# A nanobody against a helical face of arsenate reductase

A methionine, with its long, flexible, sulfur-containing side chain, stands out on one helix of bacterial arsenate reductase (glutaredoxin), the target here. Alanine and leucine lie beside it, with aspartates and lysines around them. All structures and outcomes below come from a structural model, so they are plausible predictions that no experiment has verified.

Target sequence: MQDIQIWHNQNCSKSQDAMALLDMKDIKAKVRNYLEDSPTKAELKDVLKKLNIKAKELIRDNEELYVTLDLENENDEEKLIDIMVQNPILIQRPIIIKGQKAVIARPIENLKELLNEF

Starting nanobody: QVQLVESGGGLVQAGGSLRLSCAASGLTSSIVGMAWFRRAPGKEREFVAAITFNLGLTYYADSVKGRFTISRDHAKNTVSLQMNSLRPEDTAVYYCAAVDARSFSGPSDASGYNYWGQGTRVTVSA

Computed backbone of the complex, before any changes:
Amino acid sequence: MQDIQIWHNQNCSKSQDAMALLDMKDIKAKVRNYLEDSPTKAELKDVLKKLNIKAKELIRDNEELYVTLDLENENDEEKLIDIMVQNPILIQRPIIIKGQKAVIARPIENLKELLNEF
Amino acid sequence: QVQLVESGGGLVQAGGSLRLSCAASGLTSSIVGMAWFRRAPGKEREFVAAITFNLGLTYYADSVKGRFTISRDHAKNTVSLQMNSLRPEDTAVYYCAAVDARSFSGPSDASGYNYWGQGTRVTVSA
Repeated sequence: MQDIQIWHNQNCSKSQDAMALLDMKDIKAKVRNYLEDSPTKAELKDVLKKLNIKAKELIRDNEELYVTLDLENENDEEKLIDIMVQNPILIQRPIIIKGQKAVIARPIENLKELLNEF
Repeated sequence: QVQLVESGGGLVQAGGSLRLSCAASGLTSSIVGMAWFRRAPGKEREFVAAITFNLGLTYYADSVKGRFTISRDHAKNTVSLQMNSLRPEDTAVYYCAAVDARSFSGPSDASGYNYWGQGTRVTVSA
């Protein structure tokens, strides 16, 4: 049985939906409250690999800080990762990690597919 | 046959409190959560609060956070909604809903809930 981890924000409805789905499926997931327990650079690189996306795709473009730091025009992968490490509010949520795969549960169907639910 | 019966609705002044109850009968082990939704006149049904049966996790709409509390009495399969600091915009018919694991797609997604009560009216006067 593979361990499942969720990067969770309790004030986010999509993150709450993911938590509720895991709970109701009786799936014991390790909860990472990533705004309080910020990911390291190594952890963030690992999750980007499992998501199979680039750093900019993980960044929340609706945050005020996105505009303030001009992230639309920043294309340096390492710099974008450093910025997310320093400013975890920029990290899109929820992220669910199962083994060597991860999804962003936007929409929730991504999580259902990861869990192979039917 | 799952039946949900709401009670506790009524008329209350703004700033007051009210406690709704949902008595559930006929629940099977496949029922994994319950929720409250509400419908104000001329509006769509709106999520209020939910509770999961396994871990007891609770979820709230932003408009009610800090004012409403959902809770469950395991022995009676009763789910309650304590409503404090009531406002006129809380006026609605409040519905209890229950969901099985197969249908669940998130606490706030009404389309995933299988069973619904007939509702209890809450009126908050200015």

Residues are numbered sequentially along each chain, without an antibody numbering scheme. Every mutation lies in one of the nanobody's binding loops, CDR1, CDR2 or CDR3. Each candidate is made from, and compared with, the best design so far, called the parent sequence. The starting nanobody cannot be placed on the target with confidence.

## The CDR2 tip and the base of CDR3

Problem: What does N54→V do in CDR2?

Solution: The candidate scores below the parent sequence. Valine replaces an amide that can form hydrogen bonds with a branched hydrocarbon that cannot. That loss may matter, but neither design has a reliable placement, so contacts cannot confirm it.

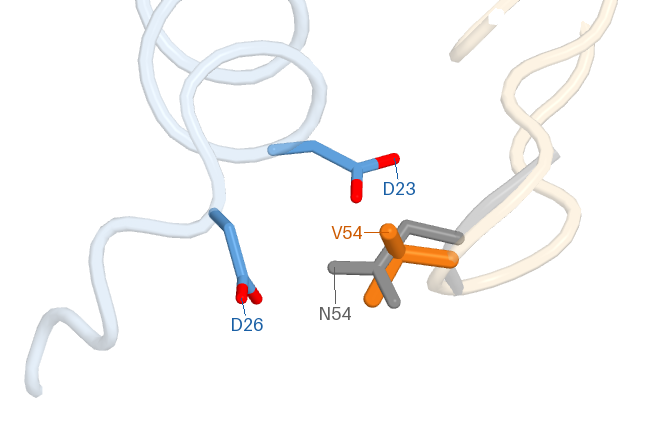
N54→V is shown with target D23 and D26, the old side chain in gray, the new one in orange and the target residues in blue. In every panel, a dashed line is a polar contact in that particular model; the text follows the consensus of the predictions, so the two can differ.

Problem: How does the neighboring mutation L55→R fare?

Solution: It is predicted to be tolerated, with no clear gain, and is not kept. Arginine brings a positive charge and a longer reach than leucine, but the nanobody's position on the target remains uncertain.

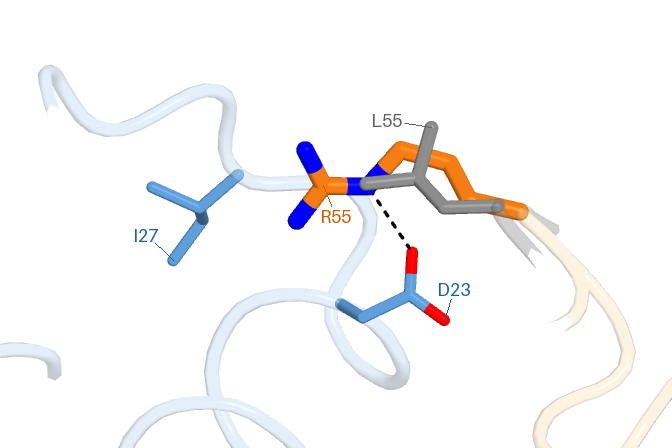
L55→R is shown with target D23 and I27.

Problem: What happens when L55→R is combined with D100→S in CDR3?

Solution: The modelled interface improves, and both mutations enter the parent sequence. The nanobody now has a well-defined position, in which R55 lies against target D23 and forms a salt bridge and a backbone hydrogen bond with it.

S100 has no consistent contact with the target, yet it is all that separates this candidate from the previous one. Removing a negative charge may ease the approach to a helix bearing aspartates, or may reshape CDR3. Whether D100→S would help without the arginine is untested.

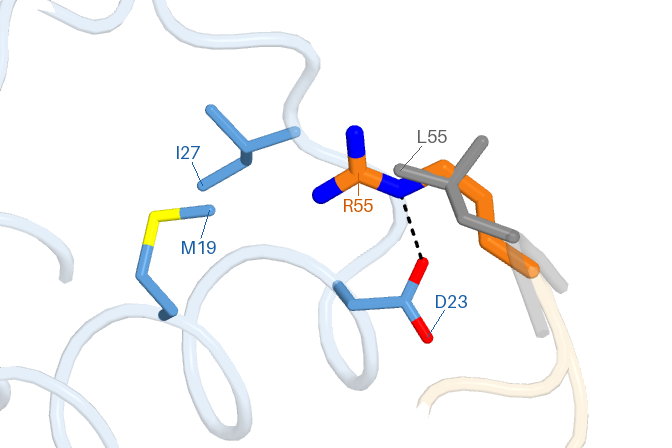
L55→R is shown with target M19, D23 and I27.

## The middle of CDR3

Problem: What is the effect of adding a hydroxyl group through F104→Y?

Solution: The mutation is predicted to be severely damaging. In the parent sequence, F104 nestles against target A20, L21 and M24 and makes a backbone hydrogen bond to target K112. With tyrosine, the model no longer places the nanobody reliably. A likely reason is that this nonpolar patch offers the hydroxyl nothing in return for the water it must shed.

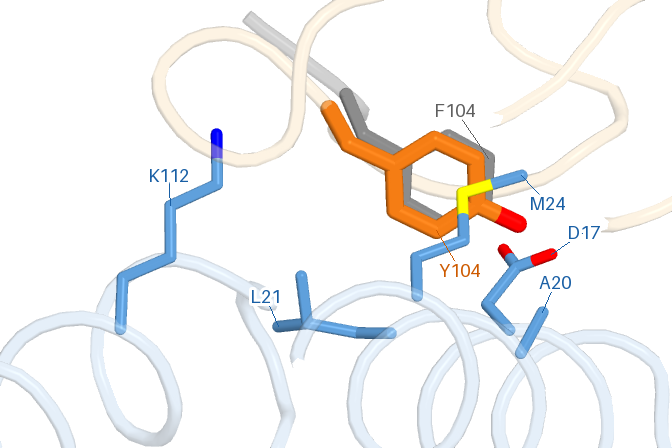
F104→Y is shown with target D17, A20, L21, M24 and K112.

Problem: How does a charged side chain do here, with F104→R?

Solution: This candidate scores far below the parent sequence and has no dependable binding geometry. Arginine is long enough to reach the target's A20, L21 and M24, but burying its charged tip among them would probably be costly.

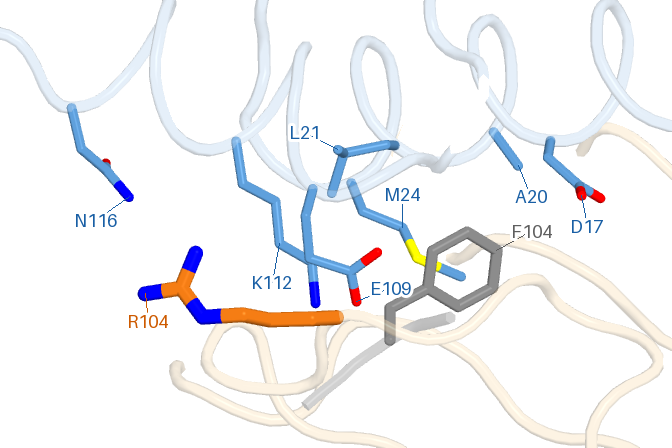
F104→R is laid onto the pose of the parent sequence, with target residues including A20, L21, M24 and E109.

Problem: What about a neutral amide, with F104→Q?

Solution: The modelled interface deteriorates sharply, leaving no trustworthy placement. Glutamine has no charge, but it is polar and lacks the broad, flat face that phenylalanine presents to the target helix. Avoiding a charge is evidently not enough at this position.

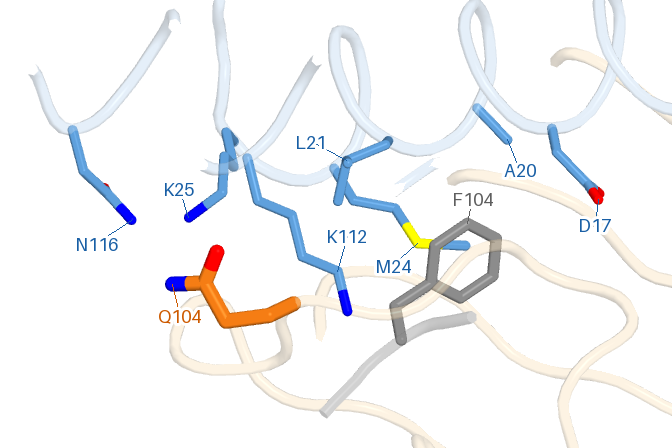
F104→Q is shown with target residues including A20, L21, M24 and K25.

Problem: What does a larger aromatic ring do, with F104→W?

Solution: It is computed to be strongly unfavorable, so F104 stays. The nanobody again loses its defined position, although tryptophan is largely nonpolar. Together, these substitutions suggest that the patch around target L21 selects for size as well as chemistry: phenylalanine fits, while bulkier or more polar groups do not.

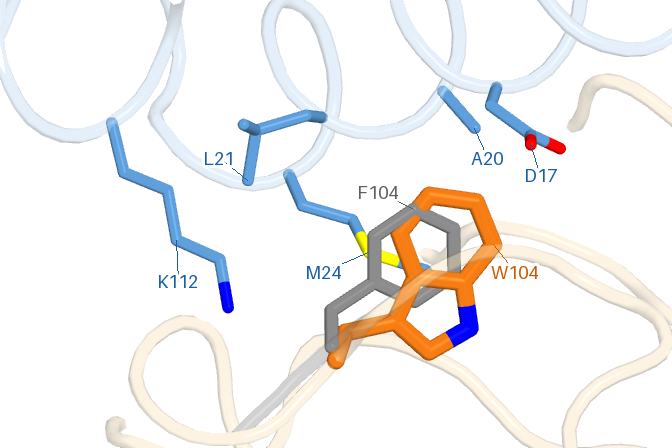
F104→W is laid onto the pose of the parent sequence, with target D17, A20, L21, M24 and K112.

## Across the three binding loops

Problem: How does T52→Y in CDR2 compare with the parent sequence?

Solution: It is inferior by the score. T52 rests against target A20 and M24 and forms a hydrogen bond with target D23, a mixed setting suited to threonine's methyl and hydroxyl groups. Tyrosine carries its hydroxyl much farther out, on a ring that may crowd the helix, and this candidate has no settled placement.

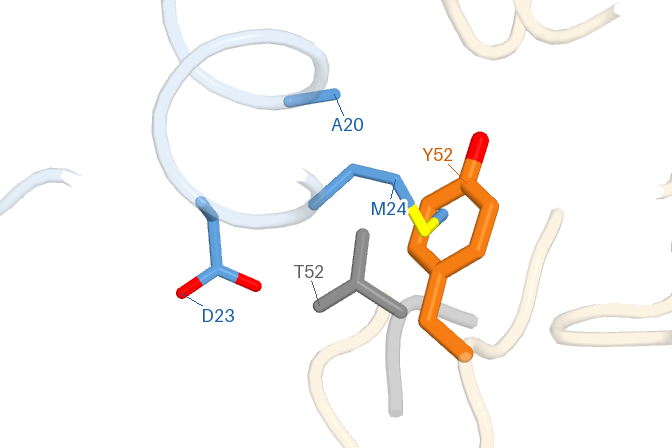
T52→Y is shown with target A20, D23 and M24.

Problem: What follows from pairing L57→T in CDR2 with S105→F in CDR3?

Solution: The pair is predicted to be damaging and is dropped. In the parent sequence, L57 leans on target D23, while S105 only grazes target D17 and I108. The candidate's own contacts are uncertain. Shortening residue 57 could cost packing, and enlarging residue 105 could cause crowding, but the two effects cannot be separated.

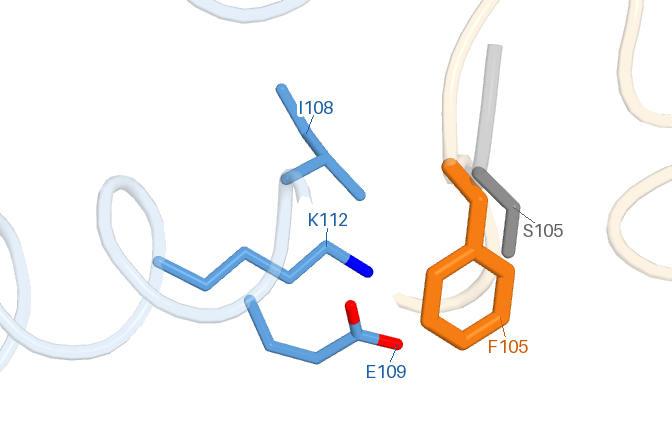
S105→F is shown with target I108, E109 and K112.

Problem: How do V32→W in CDR1 and A101→P in CDR3 fare together?

Solution: The candidate scores below the parent sequence. Before the change, V32 touches target M24, and A101 lies at the fringe of target L21, M24, K25 and K112. Afterward, no arrangement is convincing. Tryptophan adds considerable bulk, while proline restricts the backbone and removes its amide hydrogen. Either could be responsible.

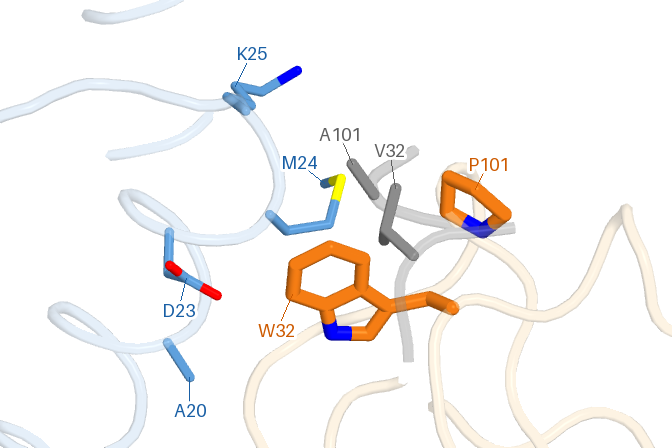
V32→W and A101→P are shown with target A20, D23, M24 and K25.

Problem: What does removing a CDR3 side chain do, with S103→G?

Solution: The change is computed to be unfavorable. S103 only brushes target K112, so lost contact hardly explains why the nanobody's position becomes uncertain. Glycine allows more backbone conformations and may loosen the loop immediately beside F104.

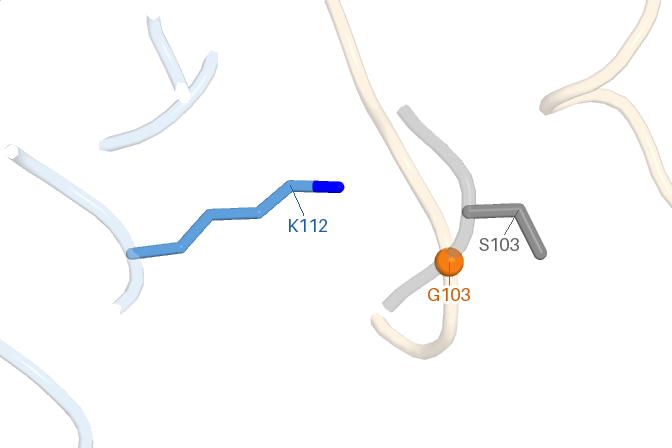
S103→G is shown with target K112.

Problem: What comes of exchanging a methyl for a hydroxyl in CDR1, with V32→T?

Solution: The candidate scores far above the parent sequence and takes its place. Threonine has nearly the shape of valine and sits against target M24 just as valine does. The contacts change elsewhere: T52 gains packing against target D23, N54 gains a backbone hydrogen bond to the same aspartate, and A101 settles against target K25. N54 also gives up a hydrogen bond to target D26.

A more polar residue at position 32 may let the neighboring loops seat themselves better, although the contact with target M24 does not by itself explain so large a gain.

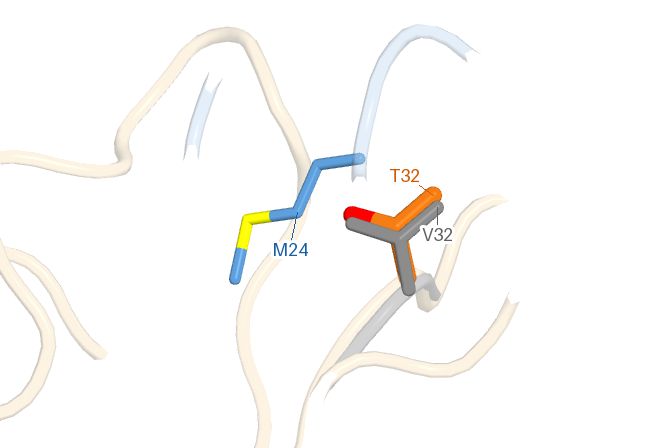
V32→T is shown with target M24.

## The flanks of the interface

Problem: What is the effect of two amides, T52→Q in CDR2 and P107→N in CDR3?

Solution: The modelled interface deteriorates greatly, and neither mutation is kept. In the parent sequence, T52 fits against target A20, D23 and M24 and hydrogen-bonds to D23, while P107 covers target D17 and A20. The candidate cannot be placed reliably. Glutamine may be too long for position 52, as tyrosine seems to be, and asparagine may pack less well than proline. The result does not tell these causes apart.

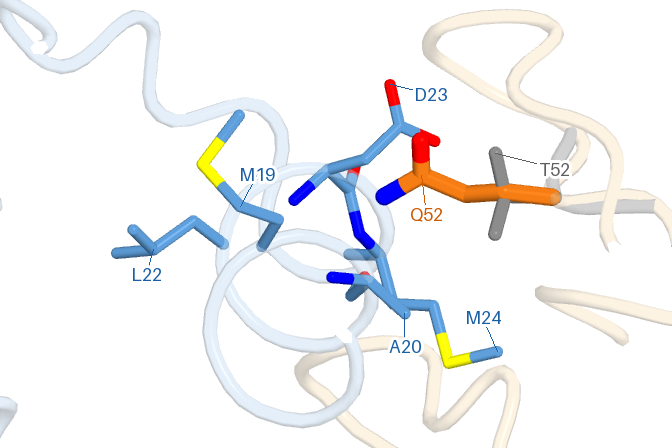
T52→Q is laid onto the pose of the parent sequence, with target M19, A20, L22, D23 and M24.

Problem: How does P107→I fare on its own?

Solution: It is predicted to be advantageous and joins the parent sequence. I107 keeps the packing against target D17 and A20, extends it to target Q16, and adds a backbone hydrogen bond to D17. Unlike proline, isoleucine has a backbone amide hydrogen to donate, which probably helps alongside its larger nonpolar surface. Nearby, F104 gains contact with target D17 and I108, while A101 loses its packing against target K25.

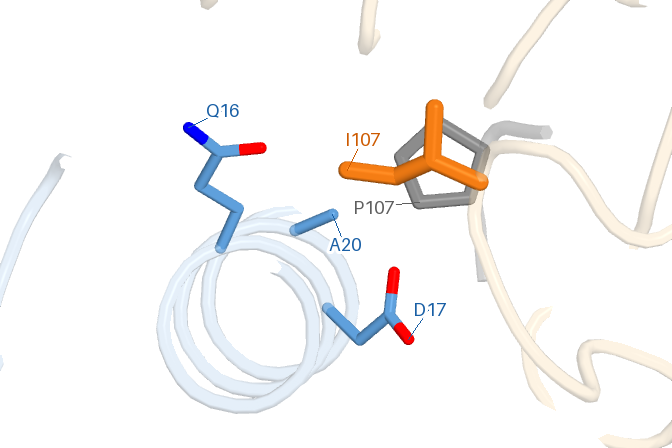
P107→I is shown with target Q16, D17 and A20.

Problem: What does a larger side chain do in CDR3, with A101→Y?

Solution: The candidate scores about level with the parent sequence, so alanine stays. A101 contacts target M24, and tyrosine reaches both M24 and K25. There appears to be room for a ring here, but the added contact brings no clear predicted benefit.

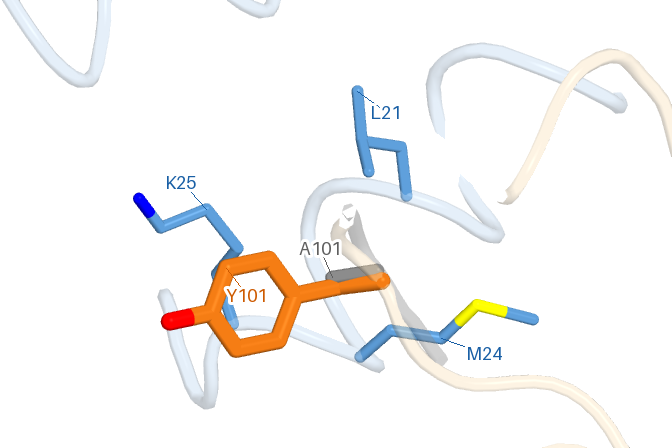
A101→Y is shown with target L21, M24 and K25.

Problem: How does a longer side chain in CDR1 compare, with T32→Q?

Solution: It is predicted to be tolerated, with little change, and the parent sequence keeps threonine. Both residues lie against target M24. Since glutamine roughly matches threonine, and threonine far outscores valine, polarity may count for more than exact shape at this position.

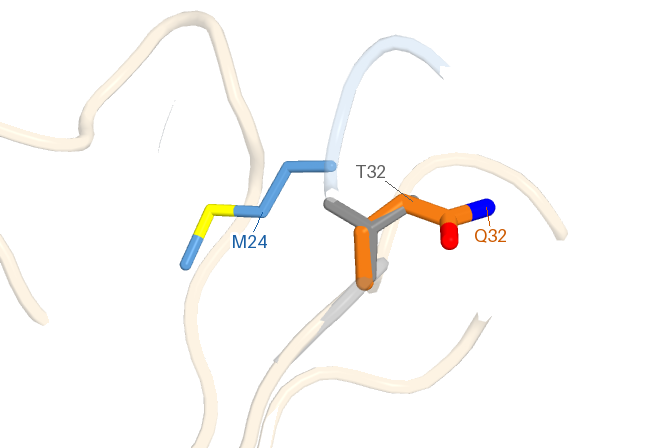
T32→Q is shown with target M24.

Problem: What happens with S103→Q in CDR3?

Solution: The candidate is neither clearly superior nor inferior by the score, and serine is retained. Glutamine, like serine, makes only glancing contact with target K112. Set beside the glycine result, this suggests that having a side chain matters more to the loop than that side chain's length.

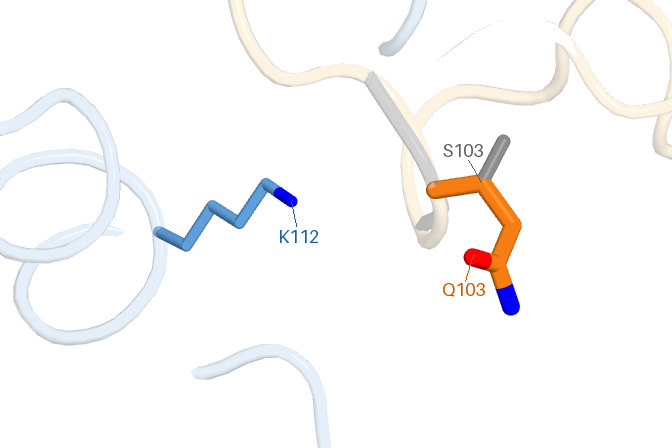
S103→Q is shown with target K112.

## The whole interface

The best design carries V32→T, L55→R, D100→S and P107→I. It scores far above the starting nanobody, and its interface is predicted with confidence.

Final sequence: QVQLVESGGGLVQAGGSLRLSCAASGLTSSITGMAWFRRAPGKEREFVAAITFNRGLTYYADSVKGRFTISRDHAKNTVSLQMNSLRPEDTAVYYCAAVSARSFSGISDASGYNYWGQGTRVTVSA

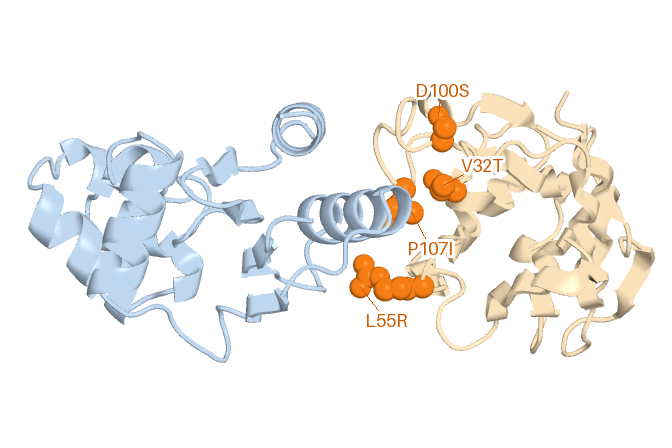
The final complex is shown with the target in pale blue, the nanobody in pale orange and the side chains that differ from the start as orange spheres.

The predictions favor a binder that covers the nonpolar patch around target M24 and supplies hydrogen-bond partners for the nearby aspartates. Nanobody position 104 calls for phenylalanine, which in the final model meets target D17, L21, M24 and I108. Nanobody T32, V99 and A101 also surround target M24, with polar threonine or glutamine preferred at position 32.

Target D23 is the focus of CDR2. The favored arrangement has a compact threonine at 52 and an asparagine at 54 for hydrogen bonds, an arginine at 55 for a salt bridge, and a leucine at 57 for packing. The arginine's benefit appears only in combination with serine at 100. Toward target Q16 and A20, nanobody Y59 and I107 provide packing, and backbone hydrogen bonds tie I107 to target D17 and both R102 and F104 to target K112.

The predictions leave room for tyrosine at nanobody position 101 and glutamine at 103. They argue against polar or bulkier replacements for F104, tyrosine at 52, valine at 54 and glycine at 103.